A lone phenylalanine stands out at this site on the head-tail adaptor protein from Macrococcus: it sits in a helix, while the rest of the patch is made of strands and loops. The design facing it was an 82-residue helical minibinder. All structures and outcomes here come from a prediction model, and real binding may differ.

Target: MKLPRIEVFNDGYFEYGTMKTLRSASKKAIGKEFQSEITPVAFKYLSARDSDYQMAETMNSQLDLKIKAYYFAINNITRSGHVIKLNDRYYDIINTDVDTDRRYIYLYLQEVTANDRANIEQV

Starting binder: SLKERVRIKLVGVEQIIQMILEFIKELEGEEGAEEELKKYEDILKLAKEAKEFIENPEIKEEEKLKKGQEALEEIQEKLDNQ

The predicted pose of the binder on its target:
């Protein structure tokens, strides 16, 4: 007899969506705006394993966060088309992993805004 | 902030409601599942009551946070008690 999933996610919530370039009257890029595609999704932080860091390095990415969420809440997410907004920070999706029961999804994230700010400050 | 902490509880409660409704749907029509269905219906009621409490604009955010945390803890206990 199959029991309900026993994990209650209480660490925070995230949104996913696209980044739209904001432009001035002269068409010059002046910033970016996050456009959410779904309602907020509850998540749980996970500790990354050595193999997770190795996967990220193979993809020329830095693994900043690993999180777990209910799959039904984000089953229309696309890794290349979406950005994660979490605690007022923005992350690219390095990879996803859906468990065999399709009840949980694991997200492997690299922060975009921190990288952009560091590059700007170096100038 | 206190408002963001309350929203975490609300999002958590809303997703529990969705998950329990899906489990109830999976158990509908299964013979011998009445005790499990009753348990899930009790959890669903608890989650819906917490959601209504949190969504009431007349209630202070501190009270919403306490109610949300207590509800999620009770739900977790009921799910763990098999």
């Amino acid at each position: 007899m199959k029991l309900p999933r026993i994990e209650v996610f209480n660490d925070g919530y995230f949104e996913y969506g696209t980044m739209k370039t904001l432009r001035s009257a002269s068409k010059k890029a002046i910033g970016k705006e996050f456009q959410s595609e779904i309602t907020p999704v509850a998540f749980k932080y996970l500790s990354a394993r050595d193999s997770d860091y190795q996967m990220a390095e193979t993809m020329n990415s830095q693994l900043d966060l690993k999180i777990k969420a209910y799959y039904f809440a984000i089953n229309n997410i696309t890794r290349s088309g979406h950005v994660i907004k979490l605690n007022d920070r923005y992350y690219d999706i390095i990879n996803t992993d859906v468990d065999t029961d399709r009840r949980y999804i694991y997200l492997y994230l690299q922060e975009v805004t921190a990288n952009d700010r560091a590059n700007i400050e170096q100038v | 902030s206190l408002k963001e902490r309350v929203r975490i509880k609300l999002v958590g409660v809303e997703q529990i409601i969705q998950m329990i409704l899906e489990f109830i749907k999976e158990l509908e029509g299964e013979e011998g599942a009445e005790e499990e269905l009753k348990k899930y219906e009790d959890i669903l009621k608890l989650a819906k009551e917490a959601k209504e409490f949190i969504e009431n604009p007349e209630i202070k955010e501190e009270e919403k946070l306490k109610k949300g945390q207590e509800a999620l803890e009770e739900i977790q206990e009921k799910l763990d008690n098999q």

At the start, the binder's first helix ran across the target's Y13, A42, Y70 and F72 to R103. Its third helix lay along the target's loop from I6 to N10. Each candidate carried one or two swaps and was compared with the baseline, meaning the best design up to that point.

The first candidate, Q18E, ranked about the same as the starting design and was not kept. In helix 1, the binder's Q18 rested against the target's F72, and glutamate did likewise. The two side chains are nearly the same shape, which suggests that this contact could accept a negative charge in place of an amide.

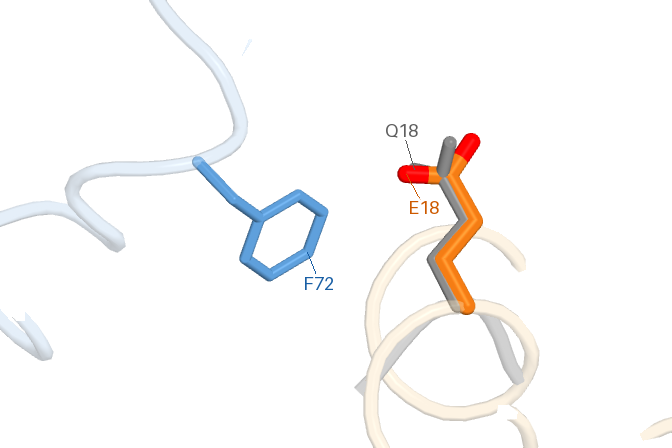
Q18E beside the target's F72, with the old side chain in gray, the new one in orange and target residues in blue. In every panel, a dashed line is a polar contact in that particular model; the text follows the consensus of the predictions, so the two can differ.

With E4D, computed binding was essentially unchanged, so the baseline stayed. Near the start of helix 1, E4 had been close to the like charge of the target's D88. The shorter aspartate lost that neighbor and only grazed the target's Y13. Any repulsion it relieved was apparently too small to matter.

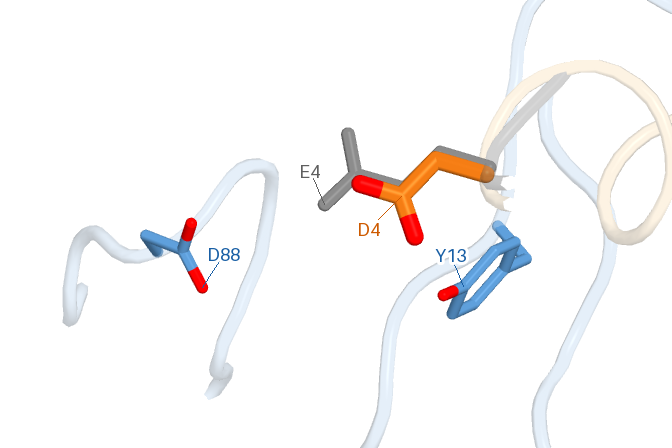
E4D with the target's Y13 and D88.

The I54L candidate was predicted to bind much more tightly and became the baseline. Neither isoleucine nor leucine at this helix 2 position had a lasting contact with the target. The gains appeared on helix 1, where M19 reached the target's R103 and Y104, and E22 met the target's F72. Leucine generally suits a helix better than the beta-branched isoleucine, so it may have settled the binder's fold, but the contacts don't establish a cause.

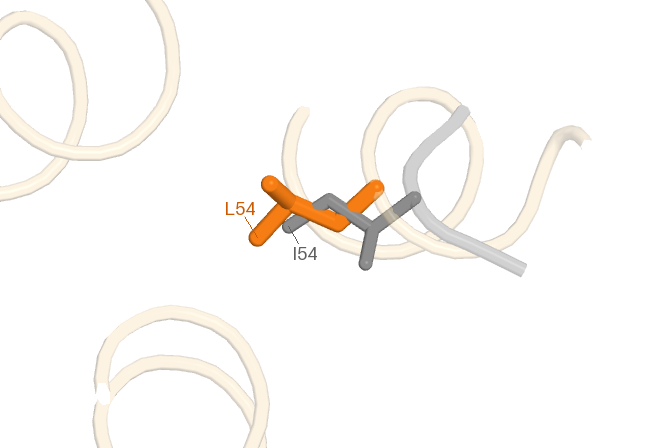
I54L, with no target residue near enough to draw.

Next came E26Y with Q76W, and this candidate was expected to be a far weaker binder. E26 in helix 1 had formed a salt bridge with the target's R103, while Q76 in helix 3 had hydrogen bonded to the backbone of the target's I6 and V8. The variant could not be placed reliably on the target, so its new contacts are unknown. Losing either polar interaction, or making room for the aromatic rings, could have been responsible.

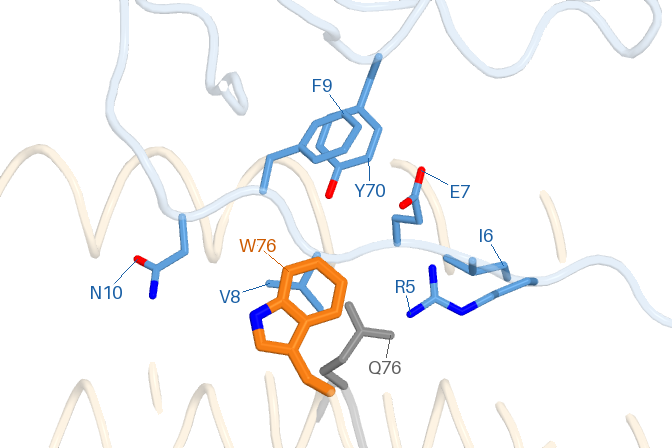
Q76W laid onto the earlier design's pose, with the target's R5 to N10 and Y70.

E26K ranked worse than the baseline. The salt bridge gave way to a lysine close to the target's R103, putting positive charge beside positive charge. The binder's L27 picked up a contact with the target's L3, but that evidently did not compensate. The simplest reading is that this spot favors an acid.

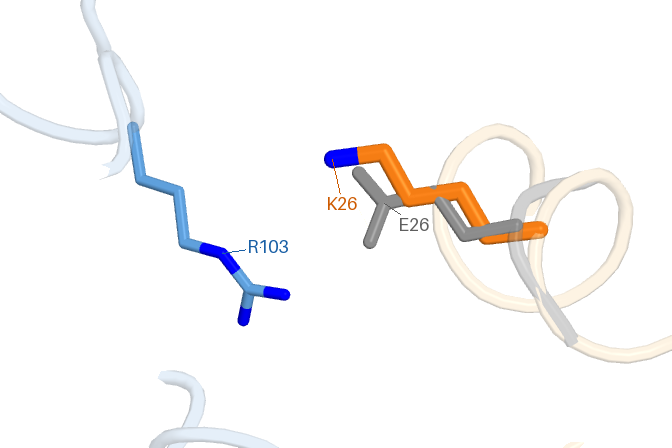
E26K next to the target's R103.

Computed binding went down sharply with Q18M. Methionine still lay against the target's F72, normally a good partner for it. Elsewhere, though, the binder's Q15 lost a hydrogen bond to the target's P40 backbone, M19 left the target's Y104, and E22 left F72. Since glutamine and glutamate both served here, a polar tip may help helix 1 sit properly, although the local contact doesn't show how.

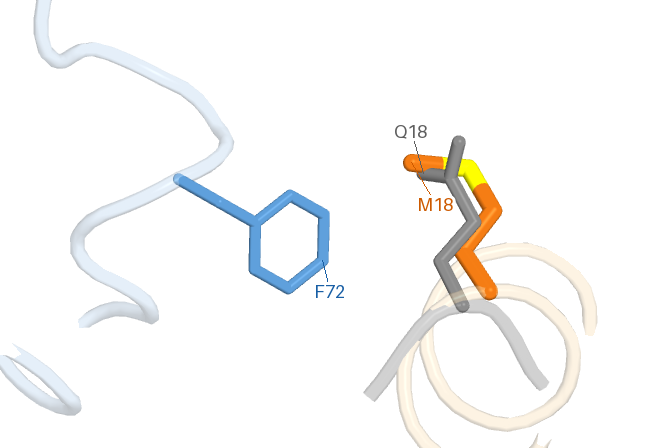
Q18M beside the target's F72.

The modelled interface deteriorated badly with V11F. This helix 1 valine had nestled among the target's Y13, P40 and A42, whereas phenylalanine touched T39 and P40. The binder's R7 also came away from the target's Y13, and both K9 and Q69 lost their hydrogen bonds to the target's N10. The ring was probably too large for the space and displaced its neighbors.

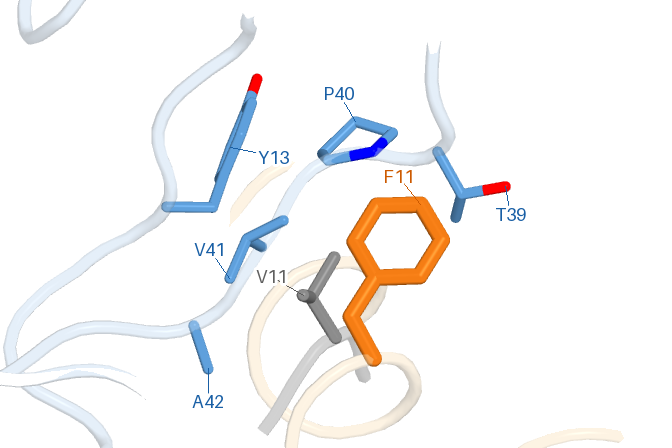
V11F among the target's Y13, T39, P40, V41 and A42.

A candidate combining K9Q and E22N, both in helix 1, was predicted to bind much more weakly. K9 had hydrogen bonded to the target's N10, but glutamine kept no stable contact. E22 had leaned on the target's F72, which asparagine only brushed. The binder's Q15 also lost its hold on the target's P40, V41 and Y70. Both swaps shortened a side chain and removed a charge, so reach may have been the problem, but their effects can't be separated.

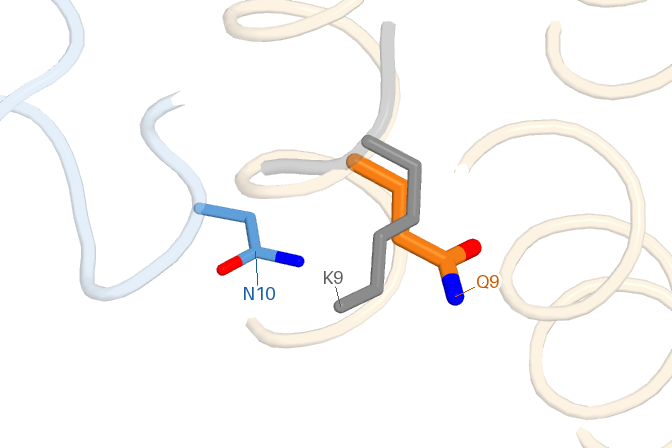
K9Q near the target's N10.

Q76I on its own ranked far worse. Isoleucine sat against the target's I6 and V8, but its side chain could not replace glutamine's hydrogen bonds to their backbone. The binder's K9 and Q15 lost hydrogen bonds too, to the target's N10 and P40 respectively. Although the loop's side chains are hydrophobic here, its exposed backbone seems to need a polar partner.

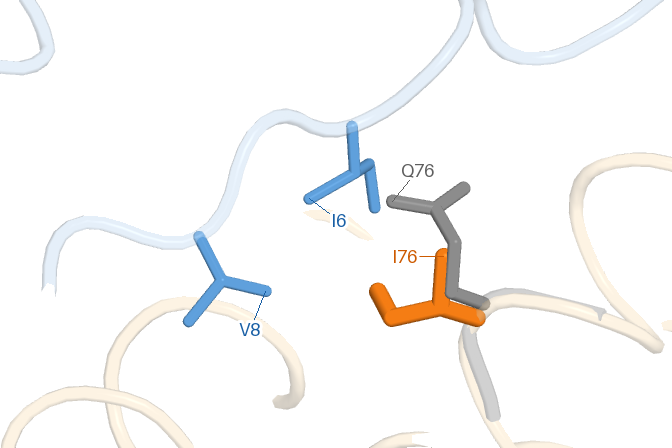
Q76I with the target's I6 and V8, the old binder laid onto the new pose.

When Q15N was paired with E61D, the modelled interface improved, and both swaps joined I54L in the baseline. In helix 1, asparagine did what glutamine had done, hydrogen bonding to the backbone of the target's P40 and A42 and touching V41, A42 and Y70. Position 61 in helix 3 had no persistent target contact before or after. A shorter amide might make the same bonds with less flexibility to give up, but the contacts don't explain the gain, and neither swap can take sole credit.

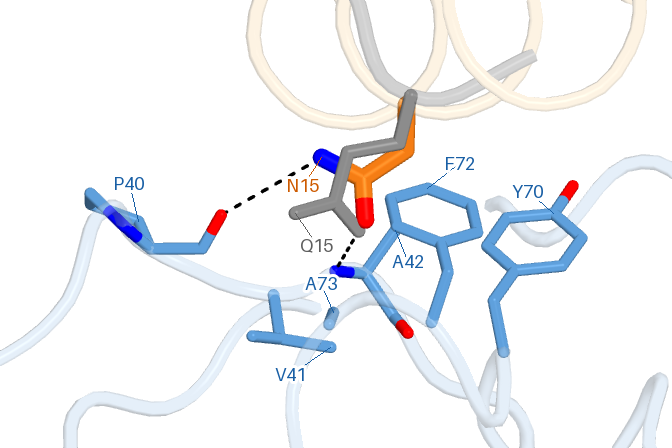
Q15N with the target's P40, V41, A42, Y70, F72 and A73.

I75W was expected to make a much weaker binder. The helix 3 isoleucine had been in contact with the target's V8, whereas tryptophan merely skimmed I6. On helix 1, N15, M19 and F23 lost contacts with the target's A42, R103 and P4 respectively, while M19 and I20 met its I6. The bulky ring likely altered how both helices sat on the loop.

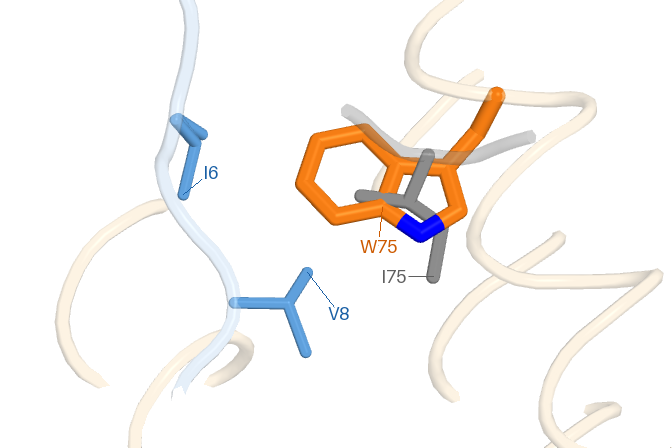
I75W with the target's I6 and V8, the old binder laid onto the new pose.

Two helix 3 swaps, L72H and L79M, together sent computed binding far down. Histidine kept leucine's contacts with the target's V8 and N10 and added a hydrogen bond to N10, while methionine stayed on the target's I6. However, the binder's Q69 lost its own bond to N10, and N15 lost its side-chain fit against the target's A42. Histidine may simply have taken over Q69's partner while covering V8 with a more polar surface, though either swap could have caused the drop.

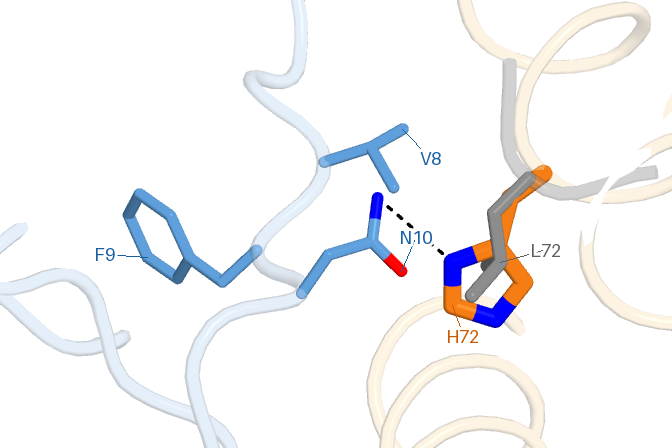
L72H beside the target's V8, F9 and N10.

The candidate with N15Q and I16A ranked much worse. The restored glutamine kept the backbone bonds to the target's P40 and A42, but traded its nonpolar contact with A42 for one with F72. Next door, alanine still touched the target's V8, with much less side chain than isoleucine. The binder's L72 also lost V8, and K9 lost its bond to the target's N10. Thinner cover over V8 is a plausible cause, but the glutamine may have contributed.

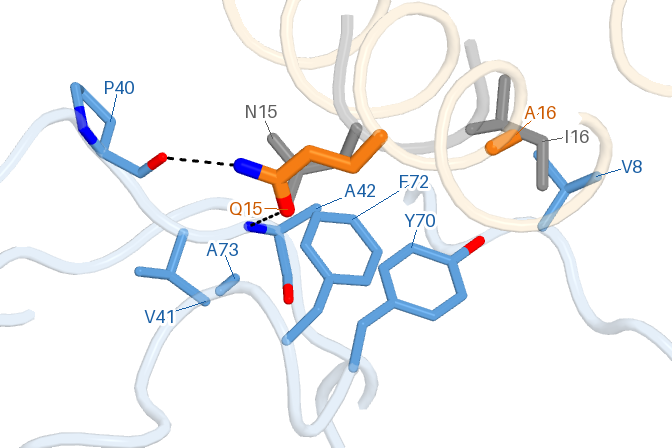
N15Q and I16A with the target's V8, P40, V41, A42, Y70 and F72.

R7K together with N15Q was predicted to bind far more weakly. Lysine lay against the target's Y13 as arginine had, while glutamine kept the backbone bond to the target's A42 but lost P40 and V41. Farther along, the binder's F23 and E36 let go of the target's P4 and L3. Both candidates that restored glutamine fared poorly, which fits a preference for asparagine, but each carried a second swap. Here, losing arginine's flat guanidinium group beside the tyrosine may also have mattered.

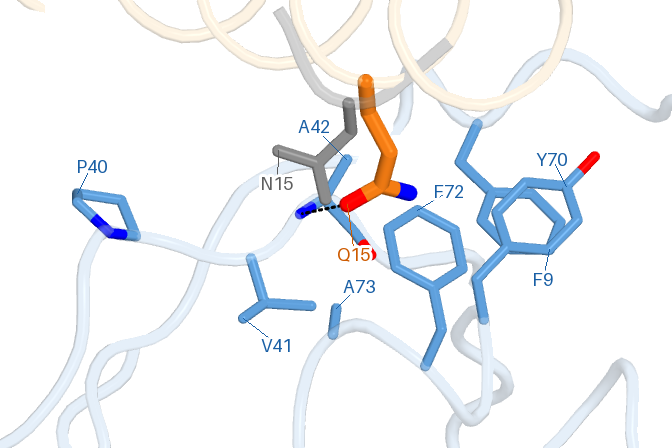
N15Q with the target's F9, P40, V41, A42, Y70 and F72.

With L79Y, the modelled interface deteriorated severely. Leucine had touched the target's I6, and tyrosine extended this to P4 and R5, hydrogen bonding to the backbone of both. Meanwhile, the binder's N15, I16 and M19 lost contacts with the target's A42, V8 and R103 respectively. The larger residue seems to have gained its local grip at the expense of helix 1.

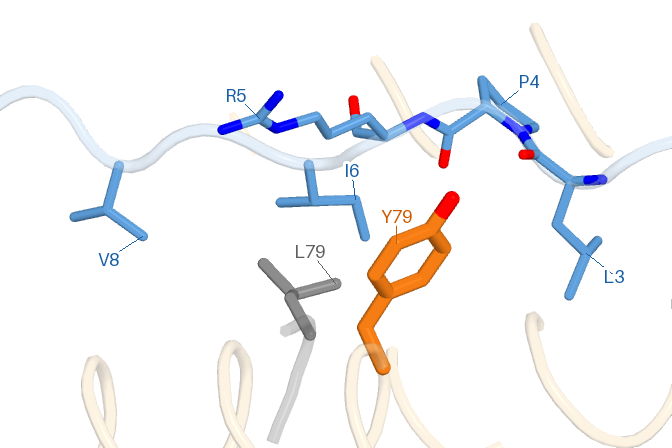
L79Y with the target's L3, P4, R5, I6 and V8.

K60S left computed binding about level and was not carried forward. Neither lysine nor serine at this loop position engaged the target consistently. The binder's F23 lost its contact with the target's R103, apparently at little cost.

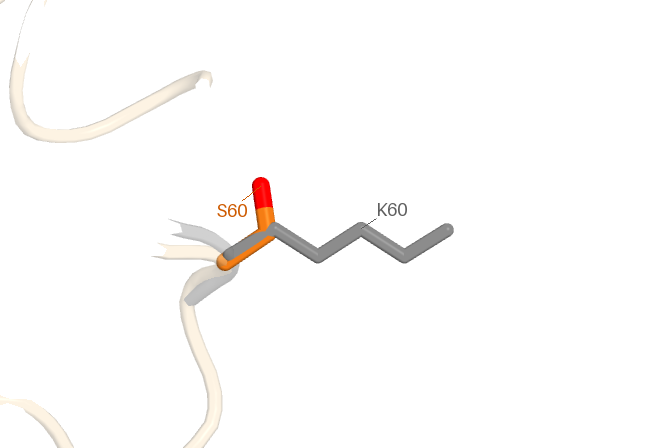
K60S, with no target residue within drawing range.

Q76I was tried again, now on the baseline containing N15 and D61, and was expected to be a far weaker binder. Isoleucine once more touched the target's I6 and V8 without bonding to their backbone. The binder shifted on the target, and its N15, I16 and M19 lost contacts with the target's A42, V8 and Y70 respectively. The same result in two backgrounds supports the idea that glutamine's hydrogen bonds anchor the pose.

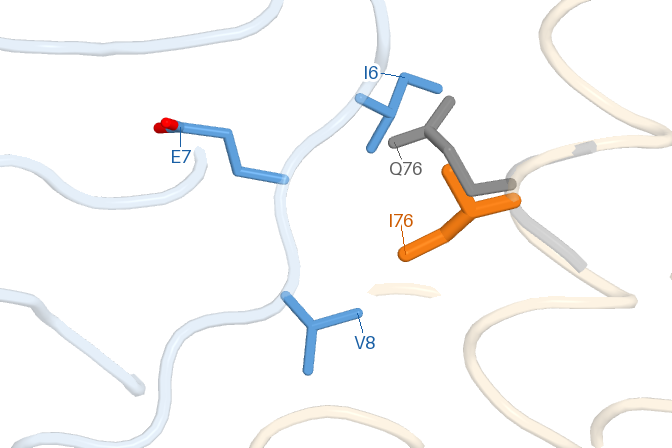
Q76I with the target's I6, E7 and V8, the old binder laid onto the new pose.

The best design overall carried Q15N, I54L and E61D. It ranked far better than the start, and its interface was predicted with confidence.

Final binder: SLKERVRIKLVGVENIIQMILEFIKELEGEEGAEEELKKYEDILKLAKEAKEFLENPEIKDEEKLKKGQEALEEIQEKLDNQ

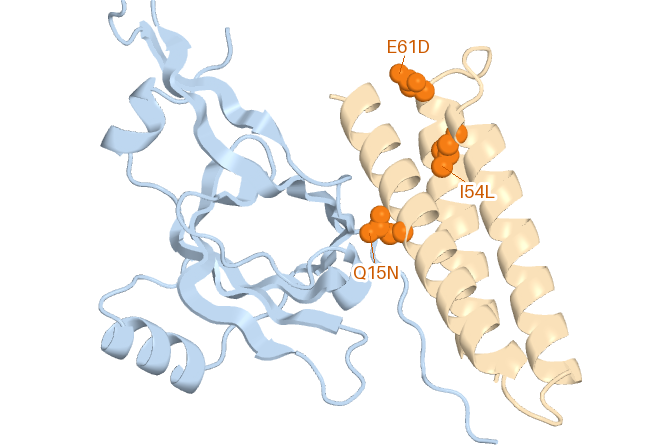
The final complex, with the target in pale blue, the binder in pale orange and side chains that differ from the start as orange spheres.

Against this target, the predictions favor polar side chains that meet its exposed backbone: glutamine at binder position 76 for I6 and V8, and an amide at 15, probably asparagine, for P40 and A42. They favor an acid at binder position 26 opposite the target's R103, and glutamine or glutamate at 18 beside its F72. The binder's K9 and Q69 hydrogen bond to the target's N10, and R7 and E22 rest on its Y13 and F72, though none of these was tested alone.

The preferred hydrophobic contacts are modest in size: the binder's V11 between the target's Y13, P40 and A42, and its I16, L72, I75 and L79 over the target's V8 and I6. Leucine is favored at binder position 54, even though it lies away from the interface. The predictions argue against aromatic rings at 11, 75 and 79, methionine at 18, lysine at 26 and isoleucine at 76, and against any new local contact that unseats helix 1.